User: The target is a Staphylococcus N-acetyltransferase: MAEIKHGHNKFYVGDSEENPDAEMTYVPTGKDKIIIDHTGVDESLRGQGIAKQLVEAGVNYARENDIKILATCPFAKQVLEETPEYHDVLLKG

The starting antibody Fv is: VH: QVQLQQSGAELVRPGTSVKVSCKASGYTFTSHLMQWIKQRPGQGLEWIGVIVPKYDVEDYNANFKGKATLTADKSSSIVYMQLSSLTSDDSAVYFCARNANTGDPYLDYWGQGTTLTVSS VL: DVVMTQTPLSLPVSLGDQASISCSSSQSLLKNNIHLSHHWYLQKPGQSPKLLIYKESNRFSGVPDRFSGSGSGTYFTLKISRVEAEDLGVYFCSQTLGTVPTFGGGTKLEIK

The two are predicted to dock like this:
């Protein structure tokens, strides 16, 4: 299982926040929104499940802080829309 | 040189609306969020709201929901704030100010301010 | 909401004095034990606020080295080693721990 860390406006995997092996970045927008705008997983990782784990970390963060997620990253958008358990934090725009 | 140039002072009657502009230059407009701040005479700074020009997404202080409307015109690099149903409590100086970067909400450059006077 | 409280509200000085302005927060502004969420602005008479110190202790471009910032997670200090006339105005502290900037009530630095 990859260890997912919470960095500055991102969740990431790896020893370096600046050069992570995988990451999902977001833009804080006011009091109660974030925009997930990028998801990337290094080719050398198998990639299976890591990107979904990053999205899940974002969902848990949003729940803990009473915020909603708008996704412009295609992968994160698809995962959020296809996963009914996440719809409590999804901002339909 | 980063510059935020706001539209000029407004003197208006209660019950009307006004639209304040903030033209950005000297940087990539869509790379930074834009905040709006209210300052009444001799008072502190009150957050109105934020707009994310890249995604055309905004959020507001609860005190300004229904009062303020933020829009952005990416082709001209202008952010607008419309204030509706004006009362004397809306008399203030209004500033646009940008985030230092996309993810950091400290404000590195500010417009010169737009003074709004609502008088009957 | 994080409440920022500034003291004093007014600070009369003579030119050349050292000045110290304090700001406290209702909760810690440390983010992963990093001092990234506290900032200072100066509003000179008739002007808009301008960024002075960001991320607790970093001087913004063009800010003289007589300005310094420090803090302890909930208590923050701006020091001016030798006040000059151009330093007069209202100083605002600000927090950005949340996604919304909030500001202290301001400290007016003025001539005694």
């Amino acid at each position: 299982m990859a260890e997912i860390k919470h960095g500055h406006n991102k969740f990431y995997v790896g020893d370096s926040e600046e050069n992570p092996d995988a990451e999902m970045t977001y833009v804080p927008t006011g009091k109660d929104k974030i925009i997930i705008d990028h998801t990337g997983v290094d080719e050398s990782l198998r990639g299976q499940g890591i990107a979904k784990q990053l999205v899940e970390a974002g969902v848990n963060y949003a729940r803990e802080n009473d915020i909603k997620i708008l996704a412009t990253c295609p992968f994160a958008k698809q995962v959020l829309e296809e996963t009914p358990e996440y719809h409590d934090v999804l901002l339909k725009g | 040189q980063v510059q935020l140039q706001q539209s000029g002072a407004e003197l208006v009657r209660p019950g009307t609306s006004v639209k304040v502009s903030c033209k950005a230059s000297g940087y990539t407009f869509t790379s930074h969020l834009m905040q709006w701040i209210k300052q009444r005479p001799g008072q502190g700074l009150e957050w109105i709201g934020v707009i994310v020009p890249k995604y055309d997404v905004e959020d507001y202080n609860a005190n300004f929901k229904g009062k303020a409307t933020l829009t952005a015109d990416k082709s001209s690099s202008i952010v607008y704030m419309q204030l509706s149903s004006l009362t004397s409590d809306d008399s203030a100086v209004y500033f646009c100010a940008r985030n230092a970067n996309t993810g950091d909400p400290y404000l590195d450059y500010w417009g010169q301010g737009t003074t709004l006077t609502v008088s009957s | 909401d994080v409440v920022m409280t500034q003291t004093p509200l007014s600070l009369p000085v003579s030119l050349g004095d050292q000045a110290s302005i304090s700001c406290s927060s209702s909760q810690s502004l440390l983010k992963n034990n990093i001092h990234l969420s506290h900032h200072w602005y100066l509003q000179k008479p008739g002007q808009s606020p301008k960024l002075l110190i960001y991320k607790e202790s970093n001087r913004f471009s063009g800010v003289p080295d007589r300005f310094s910032g420090s803090g302890s997670g909930t208590y923050f200090t701006l020091k001016i080693s030798r006040v000059e006339a151009e330093d007069l105005g209202v100083y605002f502290c600000s927090q950005t721990l949340g996604t919304v900037p909030t500001f202290g009530g301001g400290t007016k630095l003025e001539i005694k």

Where do they meet?

Reply: The modelled site centres on the target's Thr25–Thr29 strand, the Gly30–Asp32 loop and the following strand carrying Lys33, Ile35 and Asp37. Heavy (HC) and light (LC) chains are each numbered sequentially. All structures and binding effects here are predicted, not measured.

User: What does LC T99S do?

Reply: Thr99, in CDR-L3, packs on target Pro28 and hydrogen-bonds to Gly30's backbone. The mutant ranks higher and becomes the current lead. Serine keeps Pro28 but loses the hydrogen bond, and HC Asp59 loses its salt bridge to target Lys33, so the contacts leave the gain unexplained.

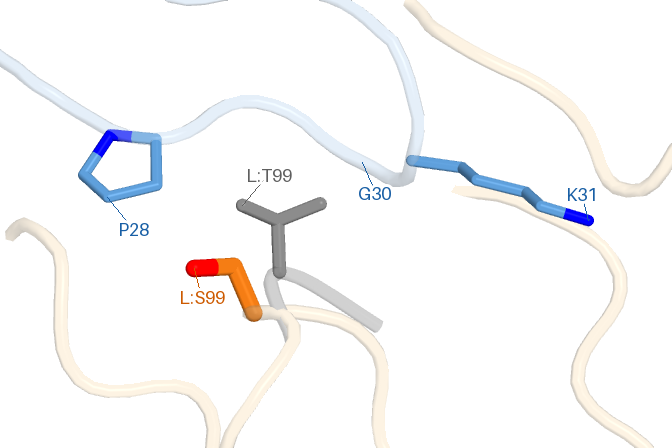
LC T99S beside target Pro28, Gly30 and Lys31, with the old side chain gray, the new orange and the target blue. These views use one predicted model apiece and draw its polar contacts as dashes; only those that persist from model to model count as bonds in the text.

User: And HC Y55K?

Reply: Tyr55, in CDR-H2, rests against target Ile35 and Thr72. Lysine is predicted to weaken binding greatly, and no reliable pose emerges. A flexible, charged chain probably cannot replace the ring's broad packing surface.

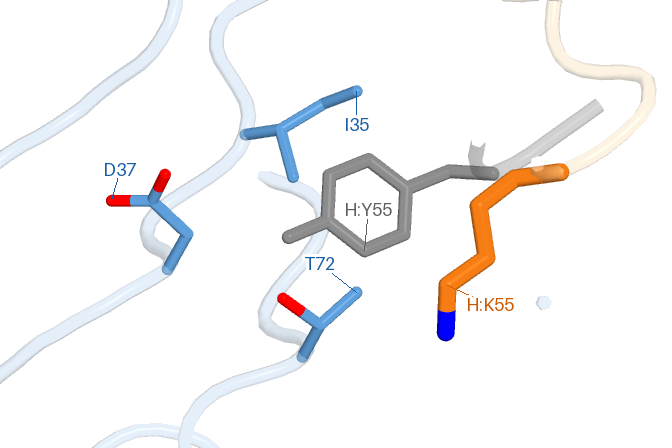
HC Y55K, overlaid on the earlier pose, near target Ile35, Asp37 and Thr72.

User: What about HC T102I?

Reply: Thr102, in CDR-H3, touches target Val27. The mutant ranks about level, so threonine stays. Isoleucine makes the same contact, suggesting that extra hydrophobicity adds little here.

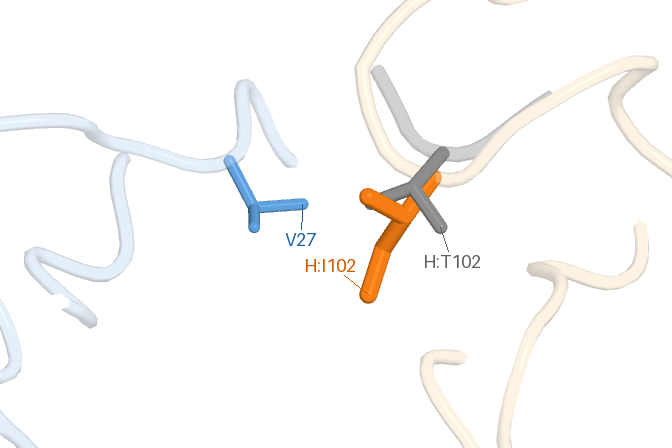
HC T102I beside target Val27.

User: How does HC V52Q fare?

Reply: Val52, in CDR-H2, packs on target Thr29 and Ile35. Glutamine outperforms it in silico and joins the current lead. It keeps only Ile35, but HC Leu33 and Val57 now reach target Thr29, and HC Tyr55 reaches target Leu70. The unbranched base of the side chain may let these neighbours settle closer.

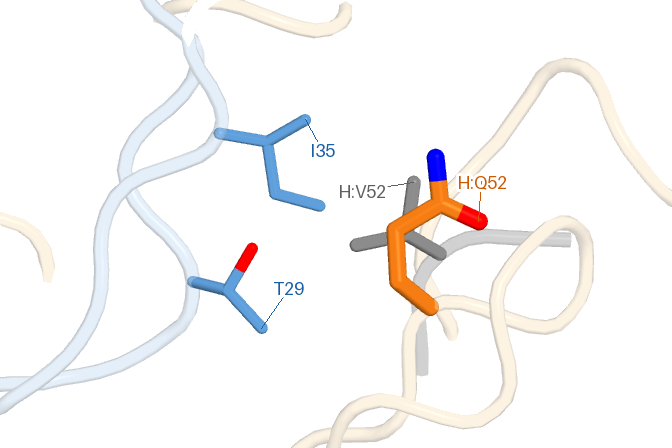
HC V52Q with target Thr29 and Ile35.

User: Suppose we combine HC V50A, HC Y55L and LC N32S?

Reply: Val50 contacts target Thr29, Tyr55 covers Ile35, Leu70 and Thr72, and Asn32 grazes His6 and Gly7. The combination is strongly disfavored by the calculation and has no dependable pose. Reduced CDR-H2 packing is a plausible cause, though no edit is isolated.

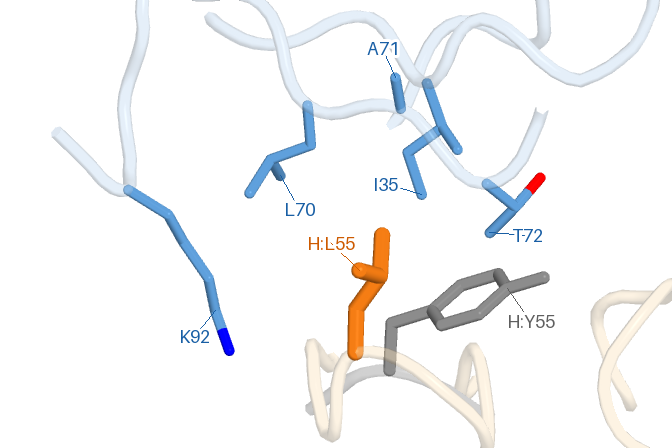
HC Y55L near target Ile35, Leu70, Ala71, Thr72 and Lys92.

User: What happens with LC V100S?

Reply: Val100, in CDR-L3, lies against target Gly30 and Lys31. This mutant ranks far lower, and its placement is uncertain. Small, polar serine likely offers the loop too little nonpolar surface.

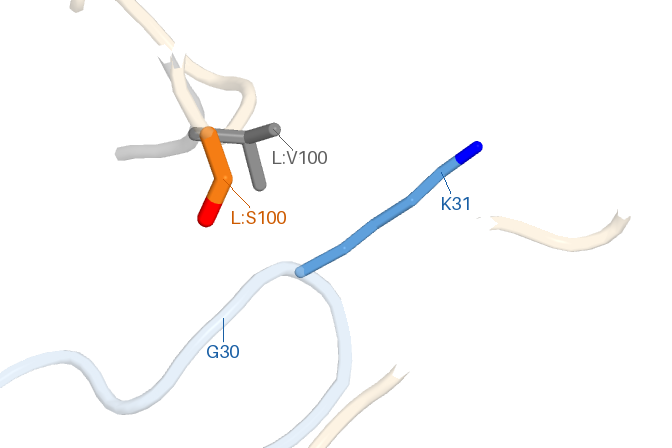
LC V100S, overlaid on the earlier pose, beside target Gly30 and Lys31.

User: And HC T102M and G103T with LC K31Q?

Reply: Thr102 touches target Val27, Gly103's backbone hydrogen-bonds to target Asn9, and LC Lys31 has no lasting contact. The mutant is inferior by the score. Both HC contacts survive and Gln31 adds none, so the contacts do not account for the drop.

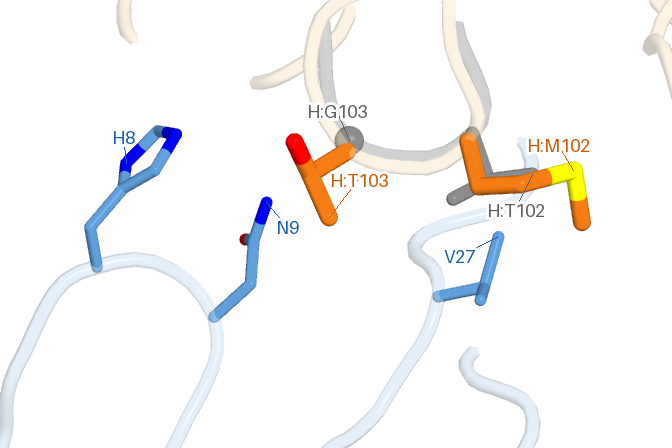
HC G103T and T102M with target His8, Asn9 and Val27.

User: How about HC D59V with LC L36F and V100T?

Reply: Asp59, in CDR-H2, packs on the target loop, hydrogen-bonds to the backbone of Lys31 and Asp32, and in the current lead again pairs with Lys33. Leu36 touches target His8, and Val100 meets Gly30 and Lys31. The mutant underperforms badly in silico, with no trustworthy pose. Valine cannot make aspartate's hydrogen bonds, but the LC edits may share the blame.

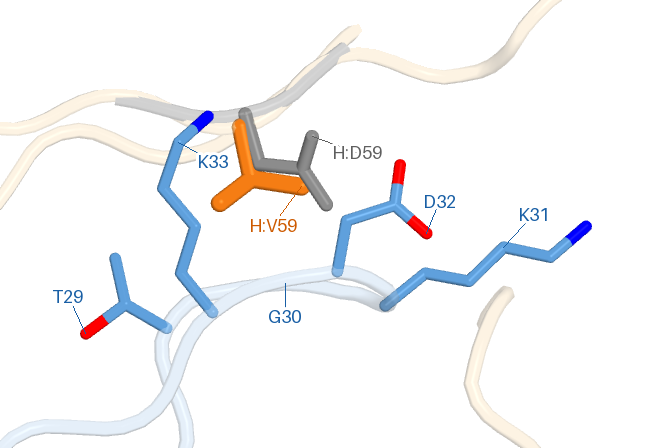
HC D59V, overlaid on the earlier pose, along target Thr29 through Lys33.

User: What of HC Q52V and E58T with LC S99T?

Reply: Gln52 contacts target Ile35, Glu58's backbone bonds to Lys33, and Ser99 touches Pro28. Together the edits rank much lower. Thr58 keeps the backbone bond, while Val52 and Thr99 regain their starting contacts. HC Leu33 loses target Thr29, and HC Tyr55 trades target Leu70 for Asp37. Undoing two favored edits probably contributes, and E58T cannot be judged separately.

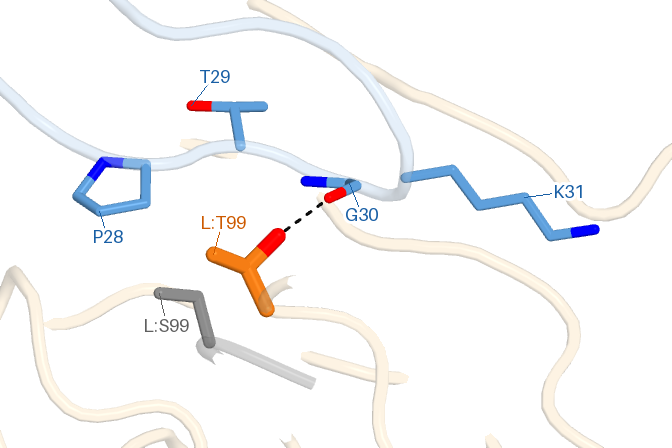
LC S99T beside target Pro28 through Lys31.

User: And HC Y55N?

Reply: Tyr55 spans target Ile35, Leu70 and Thr72. The calculation heavily disfavors asparagine and finds no convincing pose. As with lysine, and leucine in combination, this largely nonpolar patch seems to miss the aromatic ring.

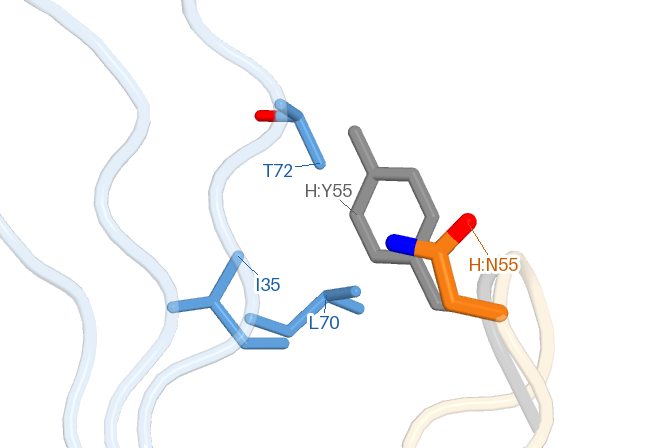
HC Y55N, overlaid on the earlier pose, near target Ile35, Leu70 and Thr72.

User: What does HC D104R do?

Reply: Asp104, in CDR-H3, hydrogen-bonds to target His8. Arginine is predicted to weaken binding sharply. It makes no stable contact, the pose shifts, and HC Leu33 loses target Thr29. Its length and reversed charge may both fit poorly beside His8.

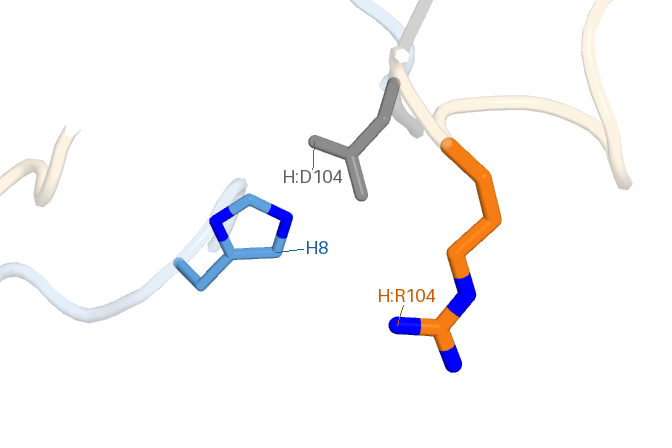
HC D104R near target His8.

User: Suppose HC G103Y comes with LC L36I and G98M?

Reply: Gly103's backbone bonds to target Asn9, Leu36 packs on His8, and Gly98 brushes Gly30. This mutant is superior by the score, and all three edits enter the current lead.

Tyr103 keeps the backbone bond, packs on target Thr25, Tyr26, Val27 and Asp37, and hydrogen-bonds to Asp37. Ile36 and Met98 make no persistent contact. LC Asn32 and His35 gain hydrogen bonds to target Glu17, while the HC Tyr55–target Ile35 contact and HC Asp59's salt bridge disappear. The ring covering the strand is a likely contributor, but its share cannot be separated from the LC edits.

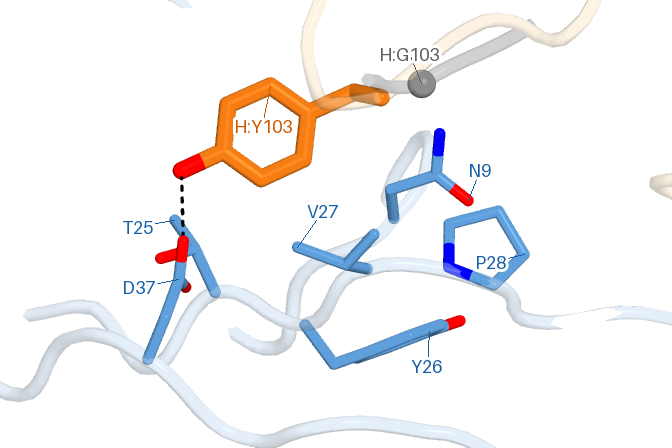
HC G103Y with target Asn9, Thr25 through Pro28, and Asp37.

User: And LC I34V?

Reply: Ile34, in CDR-L1, skims target Glu17 and Glu18. The ranking is essentially unchanged, so isoleucine stays. Valine brushes only Glu18, and LC His35 stops packing on Glu17, suggesting these peripheral contacts matter little.

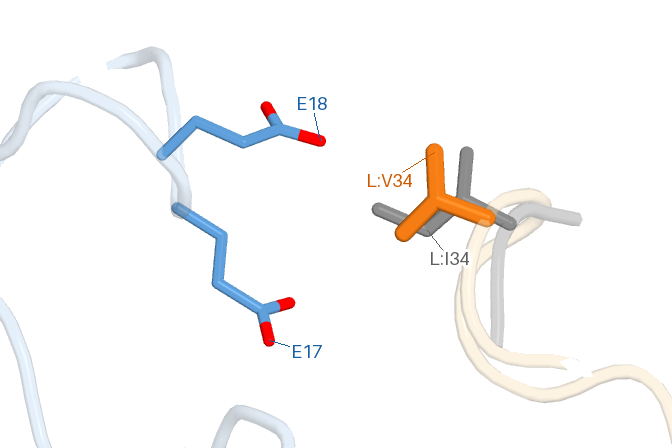
LC I34V near target Glu17 and Glu18.

User: What about HC Q52V and T102Y with LC I36A?

Reply: Gln52 touches target Ile35, Thr102 touches Val27, and Ile36 has no regular partner. The mutant is far inferior by the score. Val52 regains target Thr29, Tyr102 keeps Val27, and Ala36 stays unengaged. Despite some gains elsewhere, HC Leu33, Val57 and Tyr55 lose the contacts that arrived with Gln52. That points to the reversion without clearing the other edits.

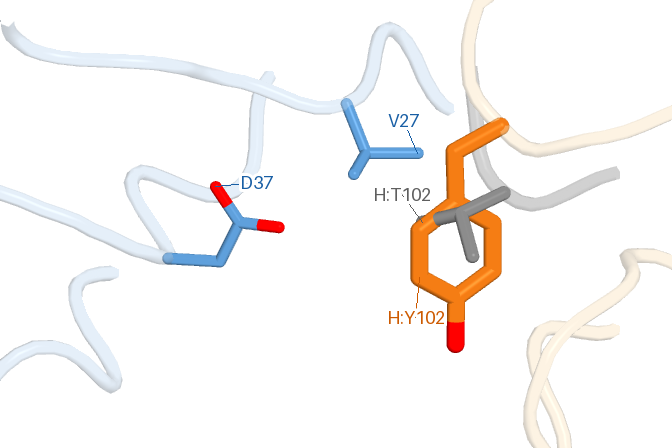
HC T102Y with target Val27 and Asp37.

User: How does HC D59E fare?

Reply: Asp59 packs on target Gly30 and Asp32 and bonds to the backbone of Lys31 and Asp32, despite Asp32's like charge. Glutamate ranks far lower. It keeps the packing and forms a salt bridge to target Lys33, but loses the backbone bonds. HC Trp47 also loses target Gly30, and HC Lys65 its salt bridge to target Asp32. The extra methylene probably pushes the carboxylate out of position.

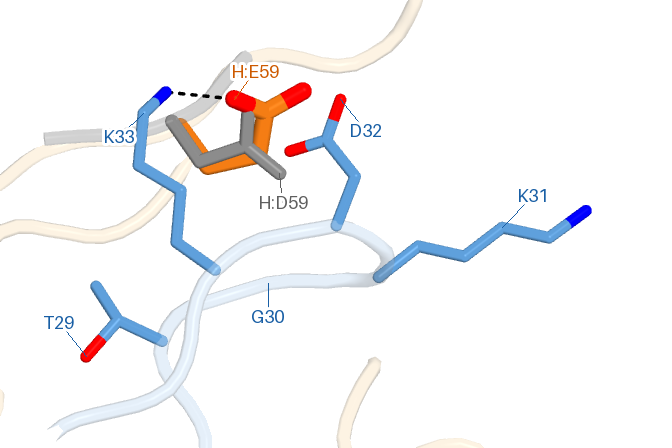
HC D59E along target Thr29 through Lys33.

User: Which design is best overall?

Reply: The current lead, carrying HC V52Q and G103Y with LC L36I, G98M and T99S, ranks far higher than the start and has a confidently predicted interface.

Its sequence is: VH: QVQLQQSGAELVRPGTSVKVSCKASGYTFTSHLMQWIKQRPGQGLEWIGVIQPKYDVEDYNANFKGKATLTADKSSSIVYMQLSSLTSDDSAVYFCARNANTYDPYLDYWGQGTTLTVSS VL: DVVMTQTPLSLPVSLGDQASISCSSSQSLLKNNIHISHHWYLQKPGQSPKLLIYKESNRFSGVPDRFSGSGSGTYFTLKISRVEAEDLGVYFCSQTLMSVPTFGGGTKLEIK

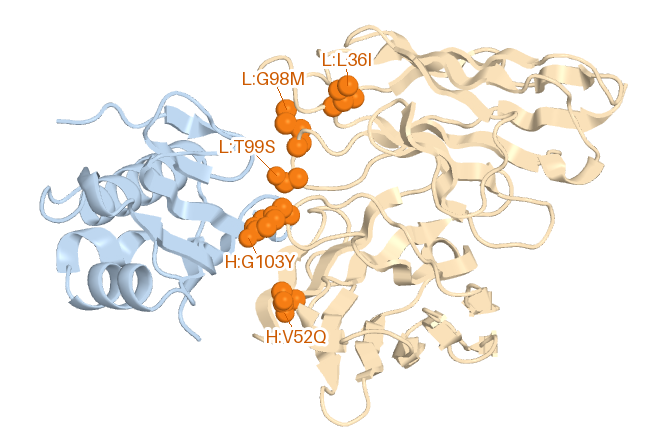
The final complex, with the target pale blue, the binder pale orange and changed side chains as orange spheres.

User: What does this target want from a binder?

Reply: The predictions favor holding the target's Gly30–Asp32 loop with a short carboxylate at HC 59, nonpolar valine at LC 100 and small serine at LC 99. On the strands, they favor aromatic HC Tyr55 over target Leu70 and Thr72, and HC Gln52 against target Ile35. HC Tyr103 is favored along target Thr25–Val27, though only as part of a combination. HC 102 tolerates isoleucine, and LC 34 valine.

The predictions argue against removing the ring at HC 55, lengthening HC Asp59, putting serine at LC 100 or placing arginine at HC 104. At the target loop, backbone hydrogen bonds appear to matter more than a salt bridge to Lys33.